Mutating a nanobody against a winged helix DNA-binding protein

The target was a winged helix DNA-binding protein from Erythrobacteraceae, possibly a single domain of it, with this sequence: MERPRRRRGGERQLIRNPRPALPDPRLVRQILRQRQLRAKFFDGELFADPAWDILLDLTAARAEHSRVSVTSLCIASGVPPTTALRWIGQMTSAGLLERVEDESDRRRAFIALIDKAADAMARYFAEVGRLPA

The starting nanobody, numbered sequentially like the target rather than by an antibody scheme, was: QVKLQESGGGLVQPGGSLRLSCASSVPVSRLEATGWYRQAPGKQRELVAGINSDGLTLYADSVKGRFTISRDDAKNTVFLQMNSLTTEDTAVYYCNALLRTGRDEYEYWGQGTQVTVSS

Co-folded model of the target and the binder:
């Protein structure tokens, strides 16, 4: 006999520590813009961390309940397209991202964080929020 | 439905310049990203330059420093300024745009404009 999850029966759900919510996507996009601004003042090739920029962009998208095309994600990565595609492939193989291709319309290939990666990003931002000013 | 119309292609000598334009039937400010692809005969279509709604830009290594993508929201137009052209830049150039409908991005293409760099 299954009971409502919200009812008290001694044991509410057996939930470990609650997972933190994803950050405000406006904050995440502000961080991305700040990172890209560095290229106005320095040689942009000094600052290449496409994996982090990809994670940030996809975190914002997930918080907005959106999926992004491969082209849009490549632009956000801040590296040339062939390098961006290589990183997306590697991160997918590492179990951080998923590719979704629309069988009825091949123009619609999307990239998204998997739940494990989204949880890691949420916990990361929660830790950042606890750092001293 | 987004309609994209390219213009500004043509024949140019090596070392010359061209400016491509892509007019959009919807406000450019509503597009998640726009960009320029090119396809030379017998080659795969490649992304040359892109710009997203936050103003972030992307360039292929082969054109970095020579090409500049920009957008003009008042004119609903995206531009590709191409300087220091070489014969390797000869291709059909396609405008591309991404519009978010609901949760997904949909991709739209122009018909293309020919750029020929020849002595």
């Amino acid at each position: 006999m299954e009971r409502p999850r919200r009812r008290r029966g001694g044991e509410r759900q057996l939930i470990r520590n609650p997972r933190p919510a994803l950050p405000d996507p406006r904050l995440v996009r502000q961080i991305l813009r700040q990172r890209q601004l560095r290229a106005k003042f320095f040689d942009g090739e000094l600052f290449a961390d496409p994996a982090w920029d990809i994670l940030l962009d996809l975190t914002a998208a997930r918080a907005e309940h959106s999926r992004v095309s491969v082209t849009s994600l490549c632009i956000a990565s801040g590296v040339p397209p062939t390098t961006a595609l290589r990183w997306i492939g590697q991160m997918t193989s590492a179990g951080l991202l998923e590719r979704v291709e629309d069988e009825s319309d091949r123009r619609r290939a999307f990239i998204a964080l998997i739940d494990k990666a989204a949880d890691a990003m949420a916990r990361y931002f929660a830790e950042v929020g606890r750092l001293p000013a | 439905q987004v309609k994209l119309q390219e213009s500004g292609g043509g024949l140019v000598q090596p070392g010359g310049s061209l400016r491509l334009s892509c007019a959009s039937s919807v406000p450019v400010s509503r597009l998640e990203a726009t960009g320029w692809y090119r396809q030379a005969p017998g080659k795969q279509r490649e992304l040359v330059a892109g710009i997203n709604s936050d103003g972030l830009t992307l360039y292929a290594d082969s054109v970095k420093g020579r090409f500049t993508i920009s957008r003009d929201d008042a004119k609903n137009t995206v531009f590709l300024q191409m300087n220091s052209l070489t014969t390797e830049d000869t291709a059909v150039y396609y405008c591309n745009a991404l519009l978010r409908t609901g949760r997904d991005e949909y991709e739209y293409w122009g018909q293309g404009t020919q750029v020929t760099v020849s002595s």

All structures and outcomes here came from computed predictions, and none from measured affinities.

The first candidate carried Tyr106Trp in the binder's CDR3 and scored below the starting design, which remained the parent sequence. Tyr106 had packed against the target's Arg108, on a strand. With tryptophan the complex could not be modelled confidently. An aromatic ring is a good partner for arginine, so the larger indole may simply have fitted this site less well.

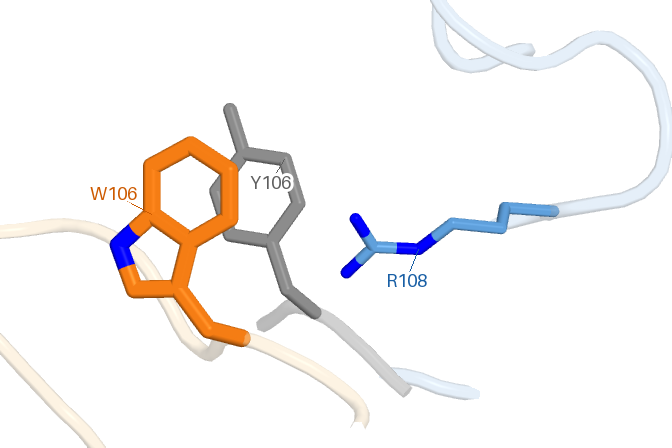
Tyr106Trp beside target Arg108, with the old side chain in gray, the new one in orange and target residues in blue. Here and below, any dashes link polar atoms that lie close in one sampled model; the text follows the consensus of the predictions, so the two can differ.

The next candidate combined Arg100Ser and Glu105Ala, both in CDR3, and was predicted to bind far worse. Arg100 had hydrogen-bonded to the target's Ser66 and the backbone of Arg67, while Glu105 had rested against target Ser69 and bonded to its side chain and backbone. No reliable pose emerged with the shorter residues. Losing polar reach toward this target loop was a plausible cause, though neither mutation could be blamed individually.

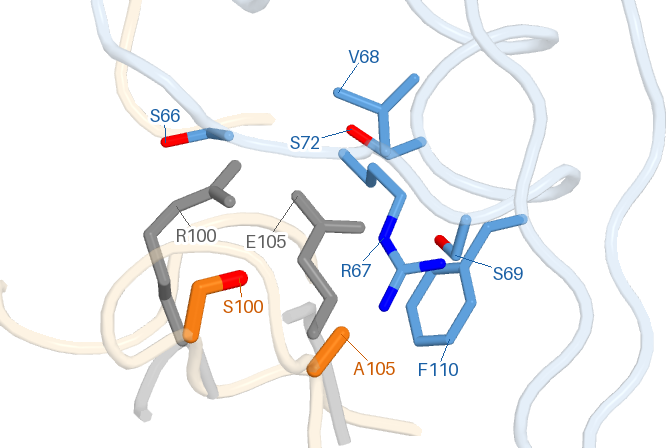
Arg100Ser and Glu105Ala laid onto the parent's pose, near target Ser66, Arg67 and Ser69.

Glu105Asp, tested alone, reduced predicted binding. Aspartate kept the negative charge but was one methylene shorter, and the model no longer placed the binder with confidence. Charge alone was apparently insufficient: glutamate's length may have been needed to reach the target's Ser69.

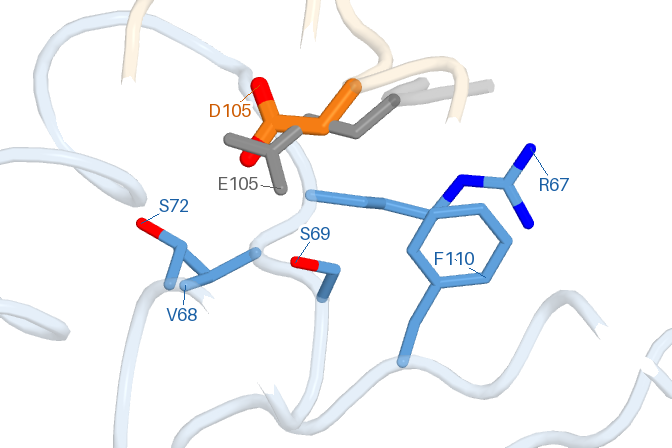
Glu105Asp beside target Arg67, Val68, Ser69 and Ser72.

With Glu105Asn, the candidate scored below the parent sequence, so glutamate stayed. Asparagine can form hydrogen bonds, but it is neutral and as short as aspartate. The binding mode was again uncertain, leaving no identifiable replacement for the contacts with target Ser69. The lost length common to both substitutions was the simplest explanation.

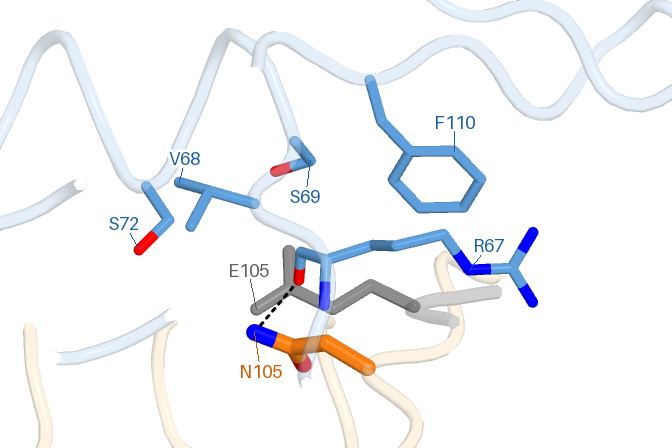
Glu105Asn beside target Arg67, Val68, Ser69 and Ser72.

Leu56Arg in CDR2, together with Glu107Ser in CDR3, was predicted to boost binding, and this candidate became the parent sequence. Leu56 had packed against Gln36 on a target helix. Arginine preserved that contact and added a hydrogen bond to the backbone of target Ala76, a job suited to a long side chain with donors at its tip. Binder position 107 stayed peripheral, with glutamate grazing target Thr71 and serine grazing target Arg107. The new bond offered a possible explanation, but the pairing left the credit unresolved.

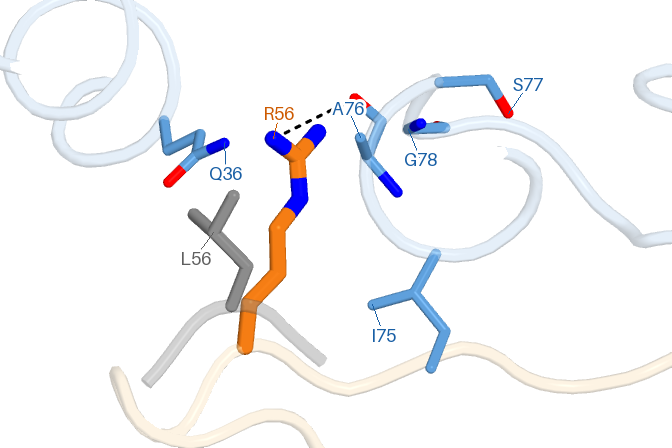
Leu56Arg among target Gln36, Ile75, Ala76 and Gly78.

For Arg103Asn, in CDR3, predicted binding was greatly improved, and the mutation was carried forward. Both residues lay against the target's His65 and made a backbone-to-backbone hydrogen bond with its Arg67, so the local contacts explained little. The differences appeared elsewhere. Binder Asp104 gained packing and a hydrogen bond to the backbone of target Arg67, and framework Leu47 picked up target Cys74, although Glu105 lost a bond to target Ser69. Removing a bulky, positive side chain may have let CDR3 settle more closely against the target loop.

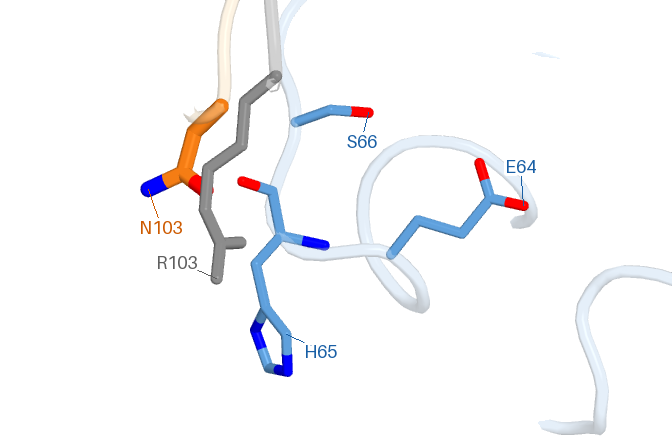
Arg103Asn beside target Glu64, His65 and Ser66.

The candidate with Ala33Ile, in CDR1, scored far below the parent sequence and was dropped. Ala33 had only brushed Ser72 and Ile75 on a target helix, and the isoleucine version gave no dependable pose. A light contact need not mean spare room: the branched side chain probably crowded a spot where a methyl group fitted.

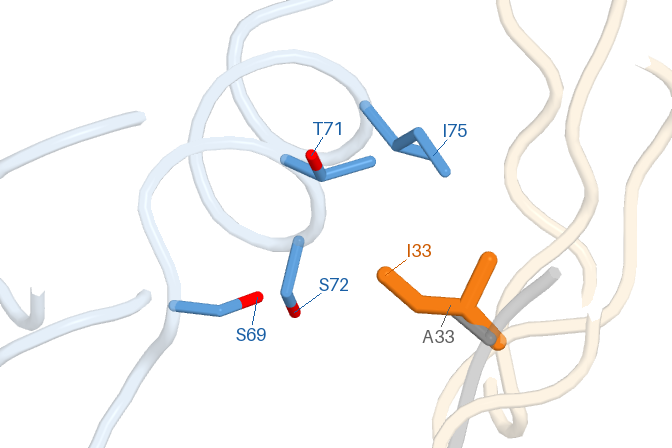
Ala33Ile facing target Ser69, Thr71, Ser72 and Ile75.

Asp54Thr, in CDR2, was predicted to diminish binding sharply and was not kept. Asp54 had no consistent target contact in this parent, whereas threonine hydrogen-bonded to target Gln36. Nearby, binder Arg56 gained a salt bridge to target Asp53, along with packing and a backbone hydrogen bond at target Ala76. However, binder Leu47, Asn96 and Leu98 lost their respective contacts with target Cys74, Thr71 and Ser69. The gains around CDR2 may have come at the expense of the binder's seating on the central helix and the loop before it.

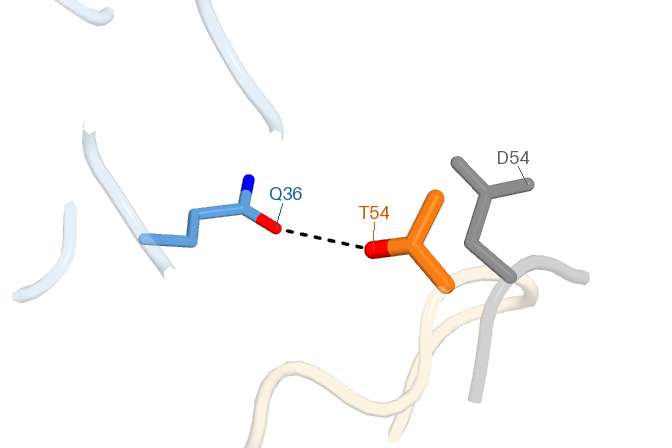
Asp54Thr beside target Gln36.

A candidate bearing Asn103Gly was predicted to bind better and became the new parent sequence. Glycine gave up the packing against target His65, kept the backbone pairing with Arg67 and added a hydrogen bond from its own backbone to target Ser66. Meanwhile, binder Arg100 exchanged its bond to Ser66 for a salt bridge with target Glu64. The progression from arginine to asparagine to glycine suggested that position 103 worked through its main chain and benefited from less bulk and more conformational freedom.

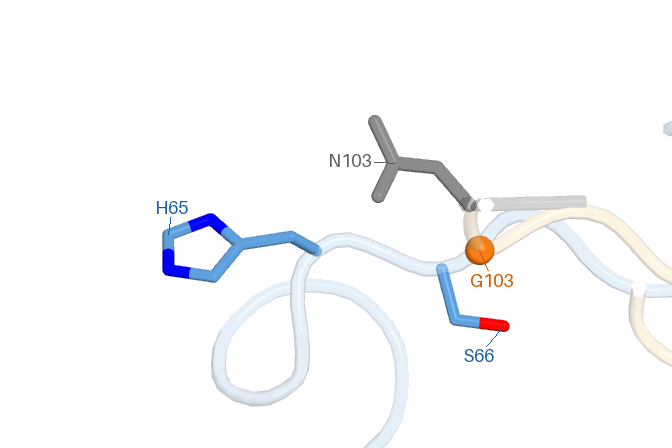
Asn103Gly beside target His65 and Ser66.

Glu105Asp, now made in the Gly103 parent, scored far below it. Glu105 had paired its backbone with target Arg67, packed against Val68 and hydrogen-bonded to Ser72 and the Ser69 backbone. With aspartate the binder shifted, and residue 105 instead met target Val70 and Leu85 and formed a salt bridge with Arg99. Binder Leu98 gained target Thr71, but Leu47 lost target Cys74 and Arg56 lost target Ile75. As before, the shorter side chain seemed unable to hold the original arrangement, and glutamate was retained.

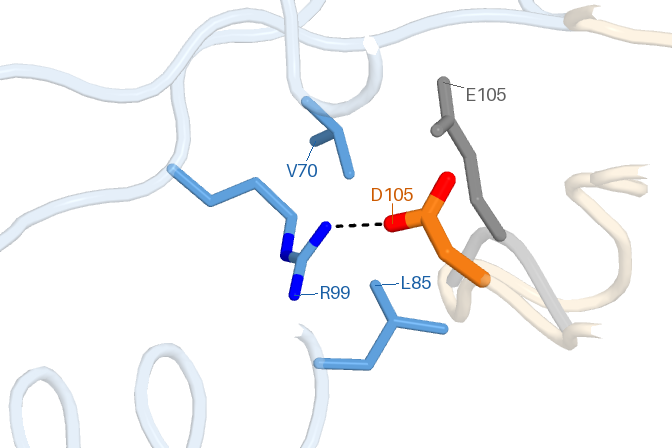
Glu105Asp near target Val70, Leu85 and Arg99, with the parent binder laid onto the new pose.

Arg56Asn caused a large drop in predicted binding. In the parent sequence, Arg56 lay across target Gln36 and Ile75 and hydrogen-bonded to the Ile75 backbone. Asparagine made no lasting contact with the target, probably because it was too short to span those helices. This single mutation showed that arginine mattered here in the predictions, and it stayed.

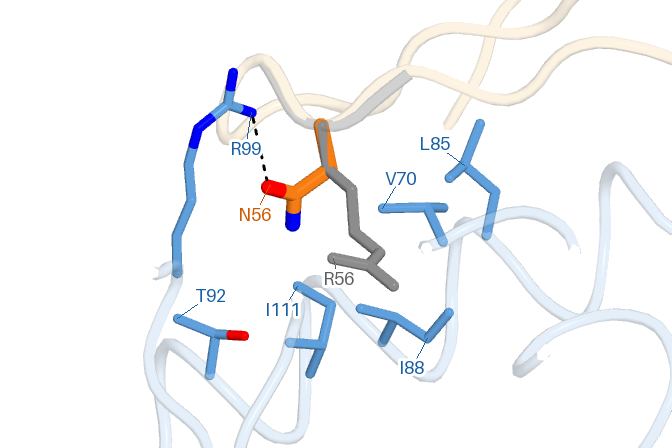
Arg56Asn with the parent binder laid onto the new pose, showing target Val70, Leu85, Ile88, Thr92, Arg99 and Ile111.

The candidate pairing Arg56Tyr with CDR3's Asp104Tyr was predicted to bind much worse. Tyr56 packed against target Gln36, Ile75 and Gly78 but lacked arginine's hydrogen bond. Tyr104 still touched target Arg67, yet lost aspartate's salt bridge and hydrogen bond to that residue, as well as its packing on Phe110. Elsewhere, binder Asp54, Leu98 and Arg100 gained packing, while Leu47, Asn96 and Gly103 lost contacts. Aromatic bulk seemed a poor exchange for specific polar interactions, although the effects of the two mutations could not be separated.

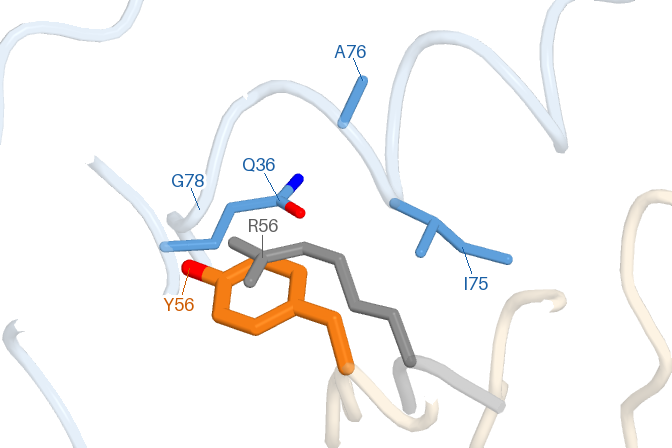
Arg56Tyr among target Gln36, Ile75, Ala76 and Gly78.

Predicted binding was reduced by Leu58Ala, in CDR2, so leucine remained. It had covered a hydrophobic patch formed by the target's Cys74, Ile75 and Pro81, whereas alanine touched just Ile75 and Gly78. Binder Leu47 also lost Cys74, and Arg56 lost its hold on Ile75. Binder Asp54 gained a salt bridge to target Arg29 and packing against Leu32 and Arg33, but these apparently did not make up for the poorer coverage of the patch.

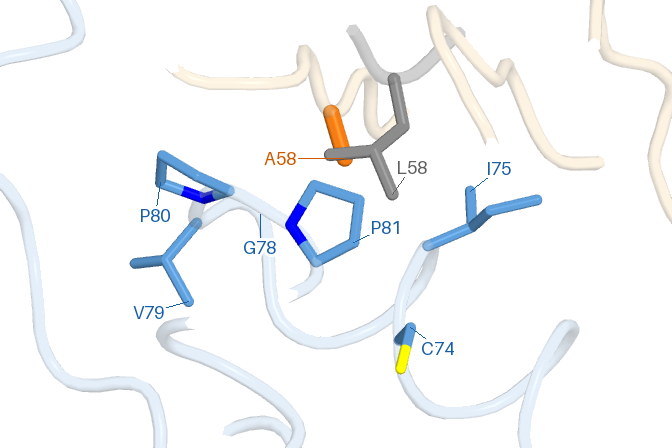
Leu58Ala against target Cys74, Ile75, Gly78 and Pro81.

Arg56Ser and the CDR3 mutation Tyr108Arg together scored far below the parent sequence. Arg56 had gripped target Gln36 and Ile75, and binder Tyr108 had packed against and hydrogen-bonded to target Arg107. This candidate had no trustworthy pose. Serine may have lacked reach, and the new arginine may have been repelled by the target's arginine. Either or both could have been responsible.

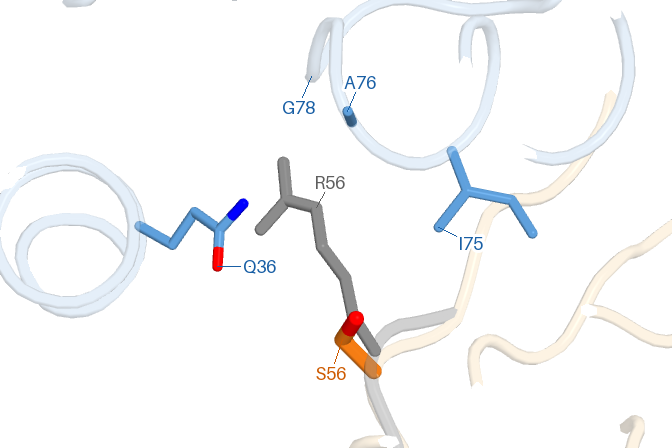
Arg56Ser laid onto the parent's pose, near target Gln36, Ile75, Ala76 and Gly78.

With Arg100Lys, predicted binding was essentially unchanged, and the parent sequence was kept. Arg100 had formed a salt bridge with target Glu64 while sitting close to the like charge of target Arg29. Lysine hydrogen-bonded to target Ser66 instead. Giving up both an attraction and a repulsion while gaining a hydrogen bond may have roughly balanced out.

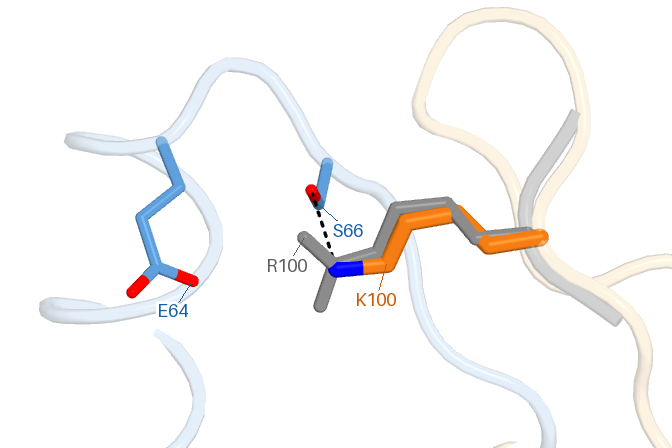
Arg100Lys near target Glu64 and Ser66.

The best design overall carried Leu56Arg, Arg103Gly and Glu107Ser. It scored far above the starting nanobody, with a confidently modelled interface, and its sequence was: QVKLQESGGGLVQPGGSLRLSCASSVPVSRLEATGWYRQAPGKQRELVAGINSDGRTLYADSVKGRFTISRDDAKNTVFLQMNSLTTEDTAVYYCNALLRTGGDEYSYWGQGTQVTVSS

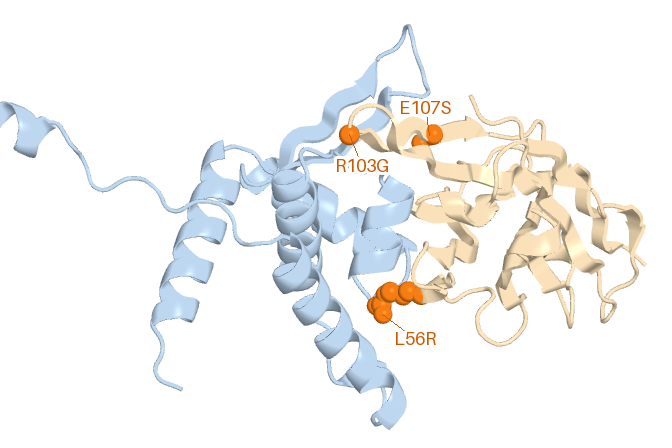
The final complex, with the target in pale blue, the binder in pale orange and side chains that differ from the start as orange spheres.

Along the target loop from Ser66 to Ser69, the predictions favored close backbone pairing with CDR3, glycine at binder position 103 and the full length of glutamate at 105. Binder Asp104 complemented target Arg67, though it was never changed alone, and position 100 accepted either arginine or lysine. Tyrosines at binder positions 106 and 108 lay against the target's Arg107 and Arg108.

On the target's helical surface, the predictions favored a hydrophobic leucine at binder position 58, covering Cys74, Ile75 and Pro81 with help from Leu47, and a long hydrogen-bond donor, arginine, at 56. Binder Tyr37 and Asn96 bonded to target Thr71 but were not varied. The predictions argued against shortening 56, 58 or 105, enlarging 33 or 106, and replacing Asp54 with threonine. New contacts at the edges were a poor trade when the hold on the central helix and loop loosened.